Fitting a helical minibinder to a diguanylate cyclase

The site on this diguanylate cyclase from Chitinivibrio alkaliphilus poses a mixed chemical problem. Nonpolar side chains sit among lysine, arginine, histidine and asparagine, so a binder has to cover greasy surface without stranding the polar groups beside it. Here a 66-residue minibinder meets that surface with two helices. Every structure and binding outcome below is a computed estimate, and none has been measured.

Target sequence: MIELQCSLIEAQKLLQHQATHDPLTGILNRRAIMEALSKEWARFTRTKNNFTLGFVDIDHFKKINDLFGHSIGDDTLKEICESFTSSLREYDVFGRYGGEEFLIISPQTTLPDHLSIYERKREEIAKKSIHKENRTHPLSVSIGVASSHEASSLDELVSLADTRLYAAKESGRNAVVYT

Starting binder, the first running best: NEEIIKRLQLIQYNLFVAIFKVQDMYESAIKHGEDPGVTKAEVELFVKNTKQTVDDIAVVIKKLRQ

Structure prediction before any mutation:
């Protein structure tokens, strides 16, 4: 009886994990990160405690895949996610929004005071290279950052971060834009 | 010969930077209605030849590690 209950609990935990996490990278999937974002927005609305949203995109990801195949692209995704995960603060939330796009939710942060959180992550990734099949290639990300107090709705917050991500790419990539 | 391998890896790194830089400069010029100064075919040939060089270097590195 107890062994069956433990097995059912473990199976339920595995199924829930599969429903909320990206199988390639192990981080939260799109649905889970958007749910976390909705919860953080609700908390902001109630408490007025600011948070920031970082919208991240891997520089040249399509070109890497086109030149060397999807296996190296998958390794690039894993390396980016490992780098971000290793330096997350206690309540930070990190998830995969799209194929090469990620979201970071950073509670209790304001801009520009906490810009260094995003610049440090960008810089750490920029110092890395991917080594696979005796090939070495550069690695970098672009980031758009928006604070919750800058927006009147969750949709506006996401749109603002996305617009700033676009500006980061237009500025030459490997950049953080927060204004 | 780890020193030689490191030098070859740096060359590969710089070749990738060149590919990305050339592609970005071309795409930006087209997007903004500017003259890129080269044709799309010339860019594609540069990328193809540069990628071949990266792959040739990978073969050399593989042999040095055997």
């Amino acid at each position: 009886m107890i062994e069956l209950q433990c097995s059912l609990i473990e199976a339920q935990k595995l199924l829930q994990h599969q429903a909320t996490h990206d199988p390639l990278t192990g981080i939260l999937n799109r649905r889970a990160i958007m749910e976390a974002l909705s919860k953080e927005w609700a908390r902001f609305t109630r408490t007025k405690n600011n948070f920031t949203l970082g919208f991240v995109d891997i520089d040249h990801f399509k070109k890497i895949n086109d030149l060397f195949g999807h296996s190296i692209g998958d390794d690039t995704l894993k390396e980016i996610c490992e780098s971000f995960t290793s330096s997350l603060r206690e309540y930070d939330v990190f998830g995969r929004y799209g194929g090469e796009e990620f979201l970071i939710i950073s509670p209790q942060t304001t801009l520009p005071d906490h810009l260094s959180i995003y610049e440090r992550k960008r810089e750490e990734i920029a110092k890395k290279s991917i080594h696979k099949e005796n090939r070495t290639h550069p690695l970098s990300v672009s980031i758009g950052v928006a604070s919750s107090h800058e927006a009147s709705s969750l949709d506006e917050l996401v749109s603002l971060a996305d617009t700033r991500l676009y500006a980061a790419k237009e500025s030459g990539r490997n950049a953080v834009v927060y204004t | 010969n780890e020193e030689i391998i490191k030098r070859l890896q740096l060359i590969q790194y710089n070749l990738f930077v060149a590919i990305f830089k050339v592609q970005d400069m071309y795409e930006s010029a087209i997007k903004h209605g500017e003259d890129p100064g080269v044709t799309k075919a010339e860019v594609e040939l540069f990328v193809k030849n540069t990628k071949q060089t990266v792959d040739d270097i990978a073969v050399v590195i593989k042999k040095l590690r055997q």

1. R65L replaces the binder's Arg65, which hydrogen-bonds from helix 2 to the target's Asn134. Predicted affinity is lower, and the model finds no reliable placement for the variant. Leucine cannot donate a hydrogen bond, which may explain the loss.

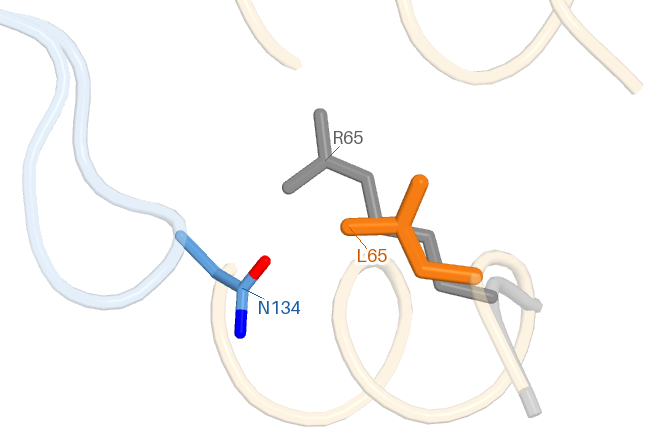
R65L near target Asn134, overlaid on the earlier pose, with the old side chain gray, the new one orange and target residues blue. Each close-up shows one of several predicted models, with close polar atoms joined by dashes; the discussion ignores those that don't recur across predictions.

2. D24N changes Asp24 on helix 1, a salt-bridge partner of the target's Lys63 and Arg173. The variant comes out behind in the prediction, with an uncertain pose. Asparagine is nearly the same size but neutral, so the charge itself probably matters.

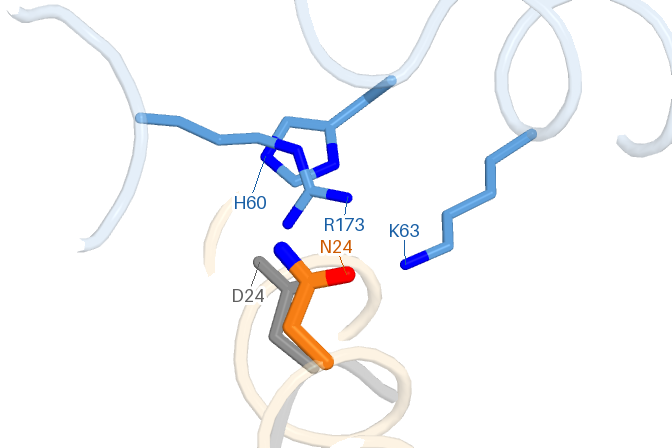
D24N overlaid on the earlier pose, with target His60, Lys63 and Arg173.

3. Q9M alters Gln9, which rests against the target's Thr136 early in helix 1. The predicted effect is negative. No dependable pose emerges, and the old contact alone does not explain why.

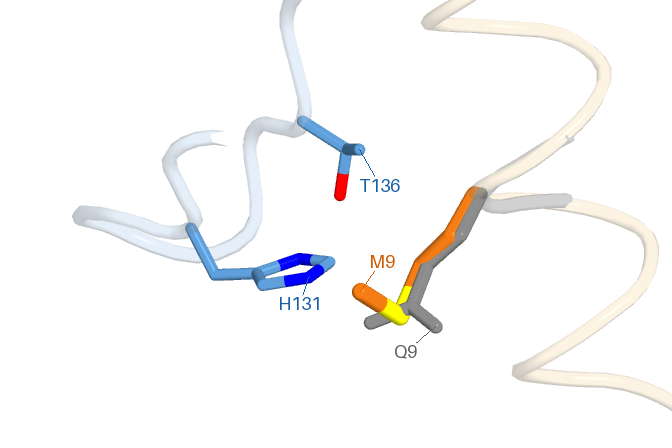
Q9M overlaid on the earlier pose, with target His131 and Thr136.

4. E27V removes Glu27 of helix 1, which pairs with the charge of the target's Lys63. By the model, this variant is less likely to bind, and its position is unresolved. Valine is short and uncharged, so the missing salt bridge is the likely cause.

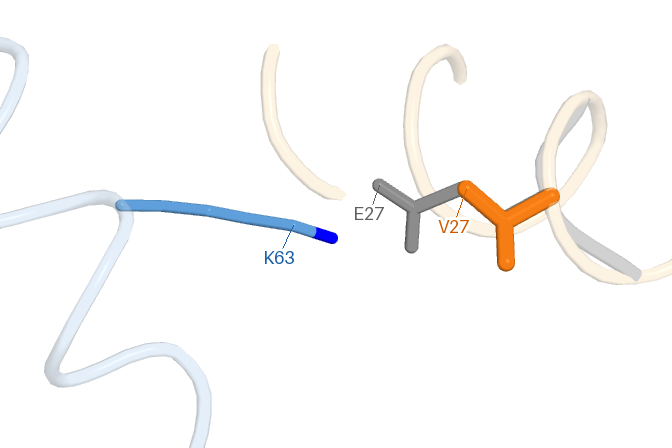
E27V overlaid on the earlier pose, with target Lys63.

5. F20S and A58N come together. Phe20 on helix 1 lies against the target's His60, Lys63 and Pro138, while Ala58 on helix 2 touches its Asn134 and Arg135. The pair lowers predicted affinity and leaves no trustworthy pose. Serine may leave a hollow, or asparagine may crowd a tight spot, but the effects cannot be separated.

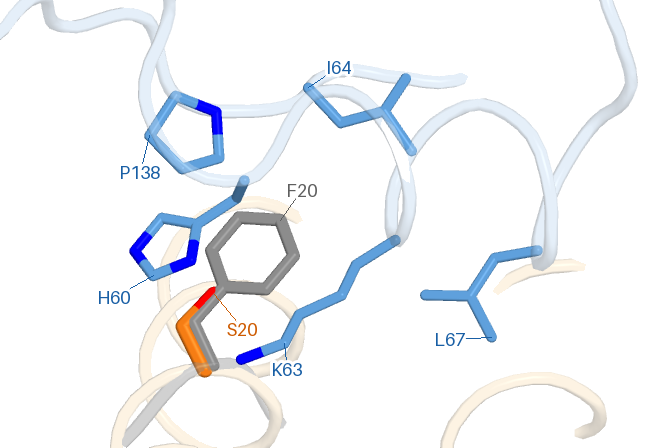
F20S overlaid on the earlier pose, with target His60, Lys63, Ile64, Leu67 and Pro138.

6. Q23M swaps Gln23, a helix 1 residue leaning on the target's Lys63. The variant comes out ahead in the prediction and becomes the running best. Met23 keeps that contact, although the binder's Ile19 loses touch with the target's Leu67. A lysine's stem is hydrocarbon, and methionine plausibly suits it better than a polar amide does.

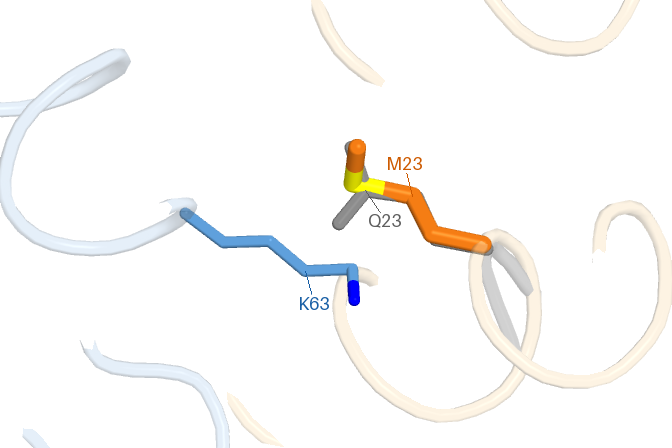
Q23M beside target Lys63.

7. F16M exchanges Phe16 of helix 1, whose ring contacts the target's Phe68, Thr136, His137 and Pro138. Predicted affinity is higher, so Met16 joins Met23 in the running best. Methionine gives up Thr136 but keeps the rest. Meanwhile the binder's Gln12 gains a hydrogen bond to Thr136, its Tyr13 reaches that threonine, and its Gln9 shifts to the target's His131. A slimmer side chain may let the helix settle more comfortably.

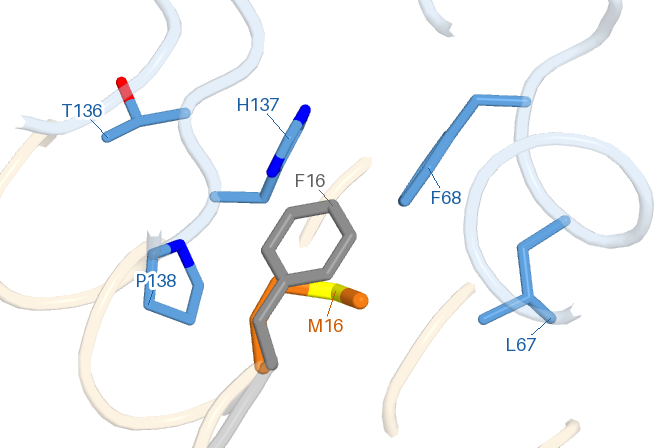
F16M among target Leu67, Phe68, Thr136, His137 and Pro138.

8. R7L changes Arg7, a helix 1 residue with no lasting target contact. The predicted effect is neutral, and the mutation is not kept. Leu7 also stays clear of the target, which probably explains the indifference. New hydrogen bonds elsewhere, from binder His32 to target Glu170 and from binder Lys51 to the backbone of target Leu67, bring no evident benefit.

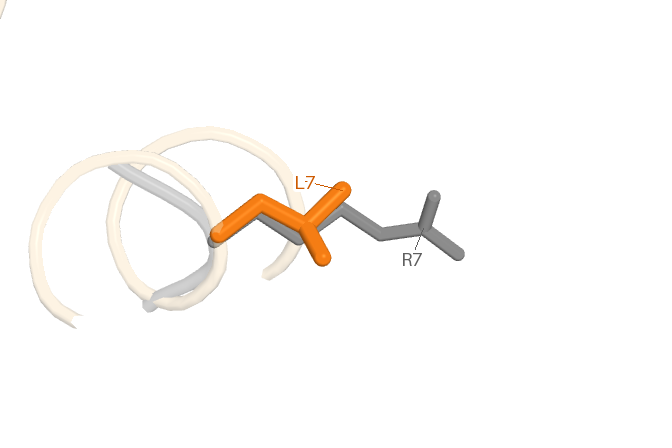
R7L, with no target residue near enough to be drawn.

9. E27Y puts an aromatic ring in place of Glu27, the partner of the target's Lys63. The variant falls far behind in the prediction. Tyr27 finds no stable contact, and the binder's Asp24 loses a hydrogen bond that it makes to the target's His60 in the running best. As with valine, the absent negative charge seems to be the problem.

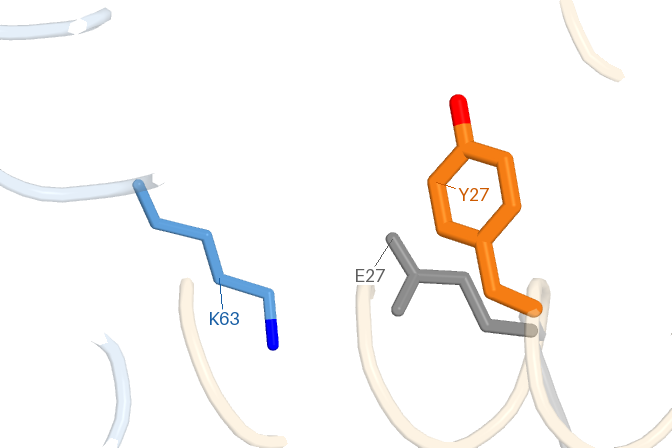
E27Y beside target Lys63.

10. Y13K and H32K both alter helix 1, where Tyr13 covers the target's Ser129, Thr136 and Pro138, and His32 only grazes its Glu170. Predicted affinity is essentially unchanged, and neither mutation is carried forward. Lys13 retains only Pro138, Lys32 makes no consistent contact, and the binder's Gln9 and Met16 lose the target's His131 and His137, respectively. The tyrosine ring looks dispensable, though the mutations could be offsetting each other.

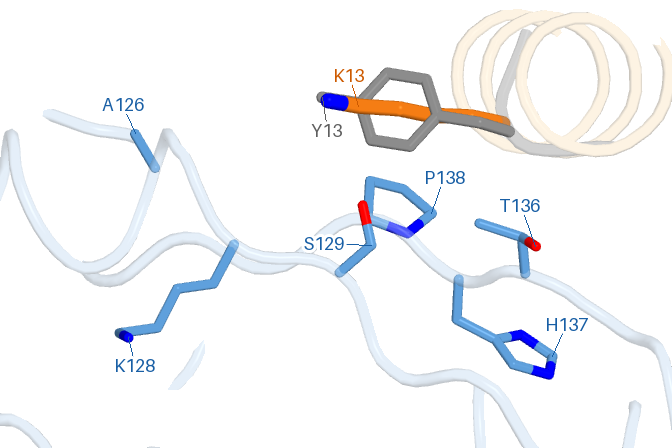
Y13K with target Ala126, Lys128, Ser129, Thr136, His137 and Pro138.

11. E27K reverses the charge of Glu27, which bridges to the target's Lys63. The model makes this variant much less likely to bind and cannot place it reliably. Lysine facing lysine presumably adds repulsion to the loss of the salt bridge, a loss shared with valine and tyrosine.

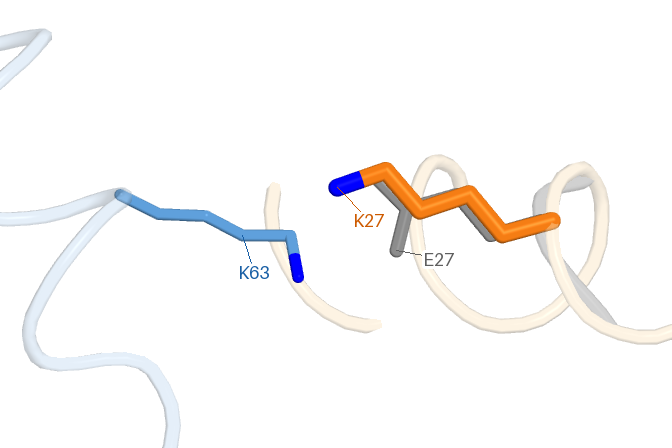
E27K overlaid on the earlier pose, with target Lys63.

12. F20A is paired with K31R. Phe20 now touches the target's His60, Lys63, Ile64 and Pro138, and Lys31, further along helix 1, has a hydrogen bond to its Tyr166 and a salt bridge to its Glu170. The predicted effect is strongly negative, with no convincing pose. Arginine preserves the charge while alanine removes the whole ring, so suspicion falls on position 20, but neither mutation is tested alone.

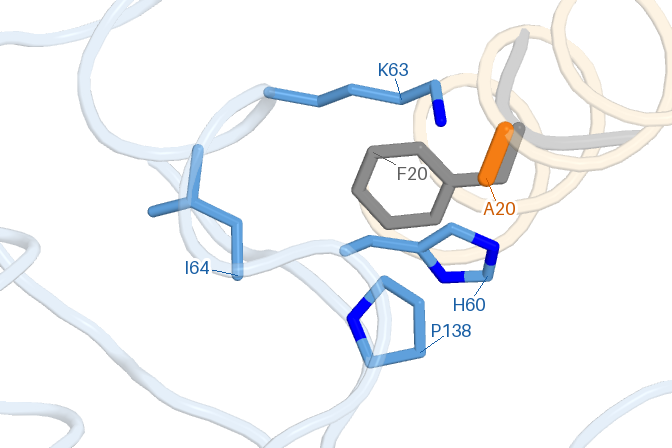
F20A overlaid on the earlier pose, with target His60, Lys63, Ile64 and Pro138.

13. K62E flips the charge of Lys62, which brushes the target's Asn134 from helix 2. The variant comes out level in the prediction, so the running best stands. Glu62 is just as marginal a contact, suggesting that charge counts for little at this edge.

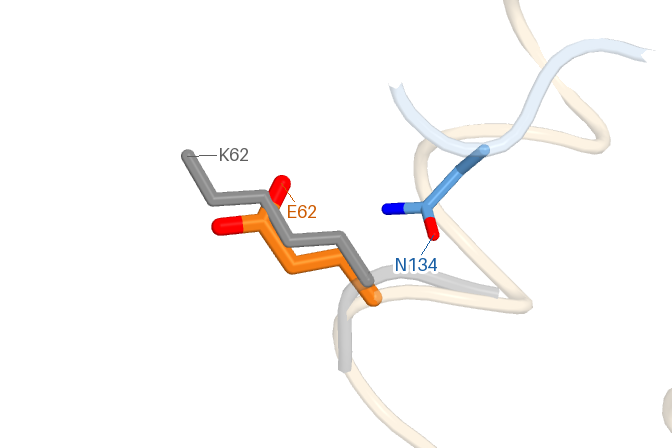
K62E near target Asn134.

14. M16I is combined with K62E. Met16 sits against the target's Phe68, His137 and Pro138, and Lys62 only skims its Asn134. By the model, the variant is more likely to bind, and both mutations enter the running best. Ile16 keeps methionine's partners, and Glu62 now hydrogen-bonds to Asn134. On the binder, Gln9 also returns to the target's Thr136, and Val54 trades the target's Phe68 for Arg135. Since K62E alone is neutral, the compact, less flexible isoleucine probably drives the gain, although the new hydrogen bond may contribute.

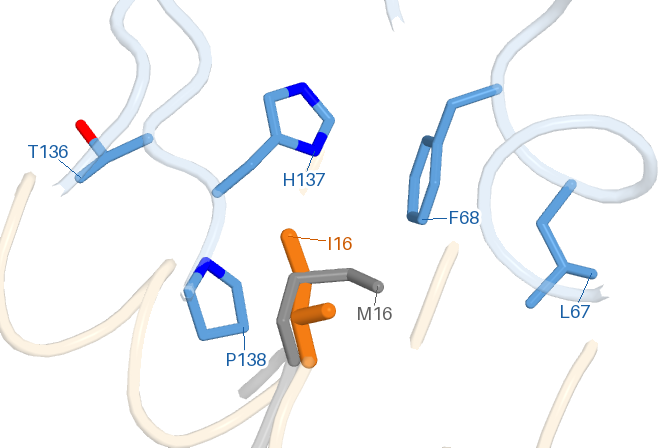
M16I among target Leu67, Phe68, Thr136, His137 and Pro138.

15. D24L replaces Asp24, which hydrogen-bonds to the target's His60 and forms salt bridges with its Lys63 and Arg173. Predicted affinity is far lower, and no credible pose remains. Leucine offers these polar groups no partner, and together with the asparagine result this points to a need for negative charge.

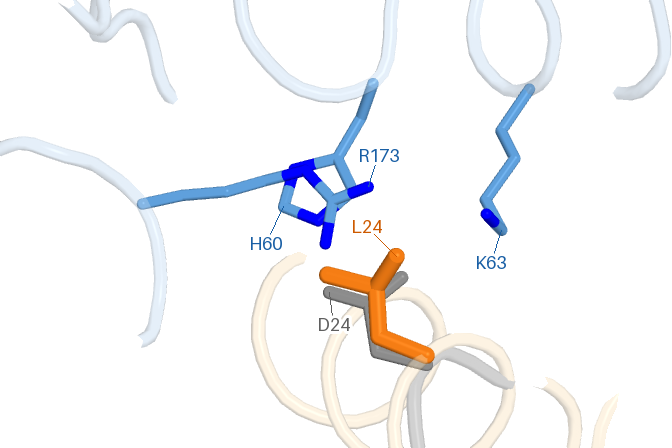
D24L overlaid on the earlier pose, with target His60, Lys63 and Arg173.

16. F20L trims Phe20, the ring against the target's His60, Lys63, Ile64 and Pro138. The prediction shows no real difference, and phenylalanine stays. Leu20 holds all but Pro138. The binder's Tyr13 and Val54 pick up the target's His137 and Phe68, respectively, while its Gln12 drops a hydrogen bond to Thr136. Nonpolar bulk appears sufficient without aromaticity, which fits the poorer predictions for the pairs containing serine or alanine here.

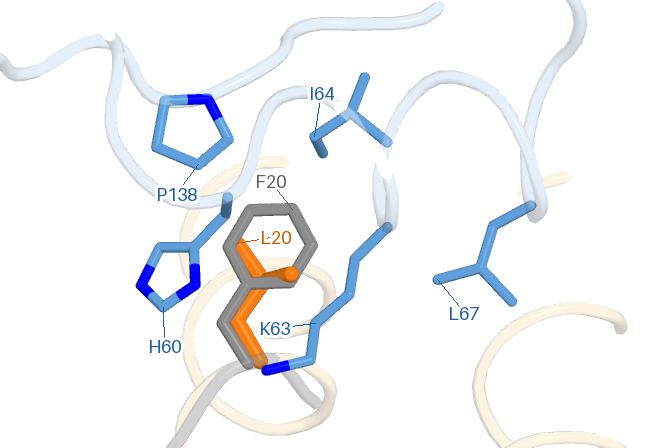
F20L among target His60, Lys63, Ile64, Leu67 and Pro138.

17. K51V shortens Lys51, which lies across the target's Leu67 and Phe68 from helix 2. Predicted affinity holds steady, and the mutation is left out. Val51 touches only Phe68, while binder Phe20 loses target Ile64 and binder Ala58 loses target Arg135. The lysine probably contributes through its hydrocarbon stem, which valine can partly replace.

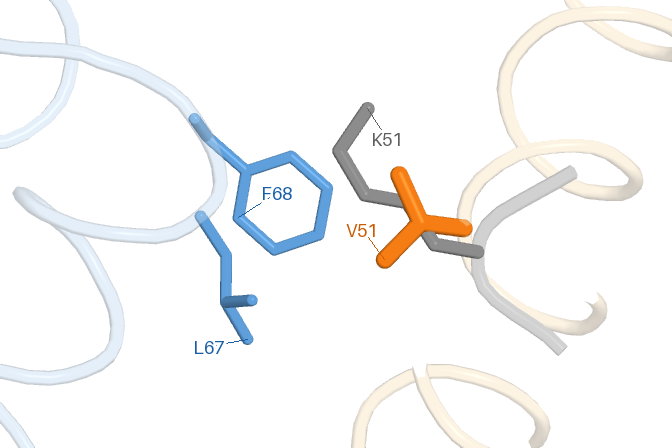
K51V beside target Leu67 and Phe68.

The overall best is variant 14, which differs from the start by F16I, Q23M and K62E. It comes out far ahead of the starting binder in the prediction, and its interface is modelled with confidence.

Final binder: NEEIIKRLQLIQYNLIVAIFKVMDMYESAIKHGEDPGVTKAEVELFVKNTKQTVDDIAVVIEKLRQ

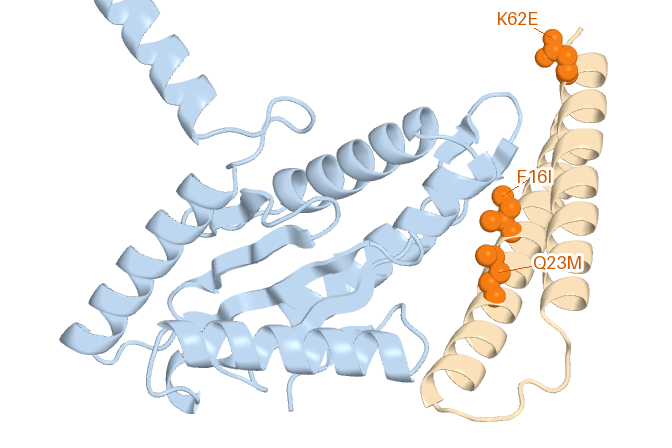
The whole final complex, with the target pale blue, the binder pale orange and side chains that differ from the start as orange spheres.

For this target, the predictions favor acidic residues next to a nonpolar core on the binder's first helix. Asp24 should face the target's His60, Lys63 and Arg173, with Glu27 also reaching Lys63. The core does best with isoleucine at 16 against the target's Phe68, His137 and Pro138, phenylalanine or leucine at 20, and methionine at 23 along the stem of Lys63.

At the edges, the model prefers keeping the binder's Gln9 near the target's Thr136 and its Arg65 bonded to Asn134. The binder's Gln12, Lys31 and Asp55 also make polar contacts, though their individual worth is untested. Positions 7, 51 and 62 look tolerant, as 13 and 32 may be. The changes to avoid, by these predictions, are removing the negative charge at 24 or 27, reversing it at 27, making 9 or 65 nonpolar, and probably shrinking 20 to a very small side chain.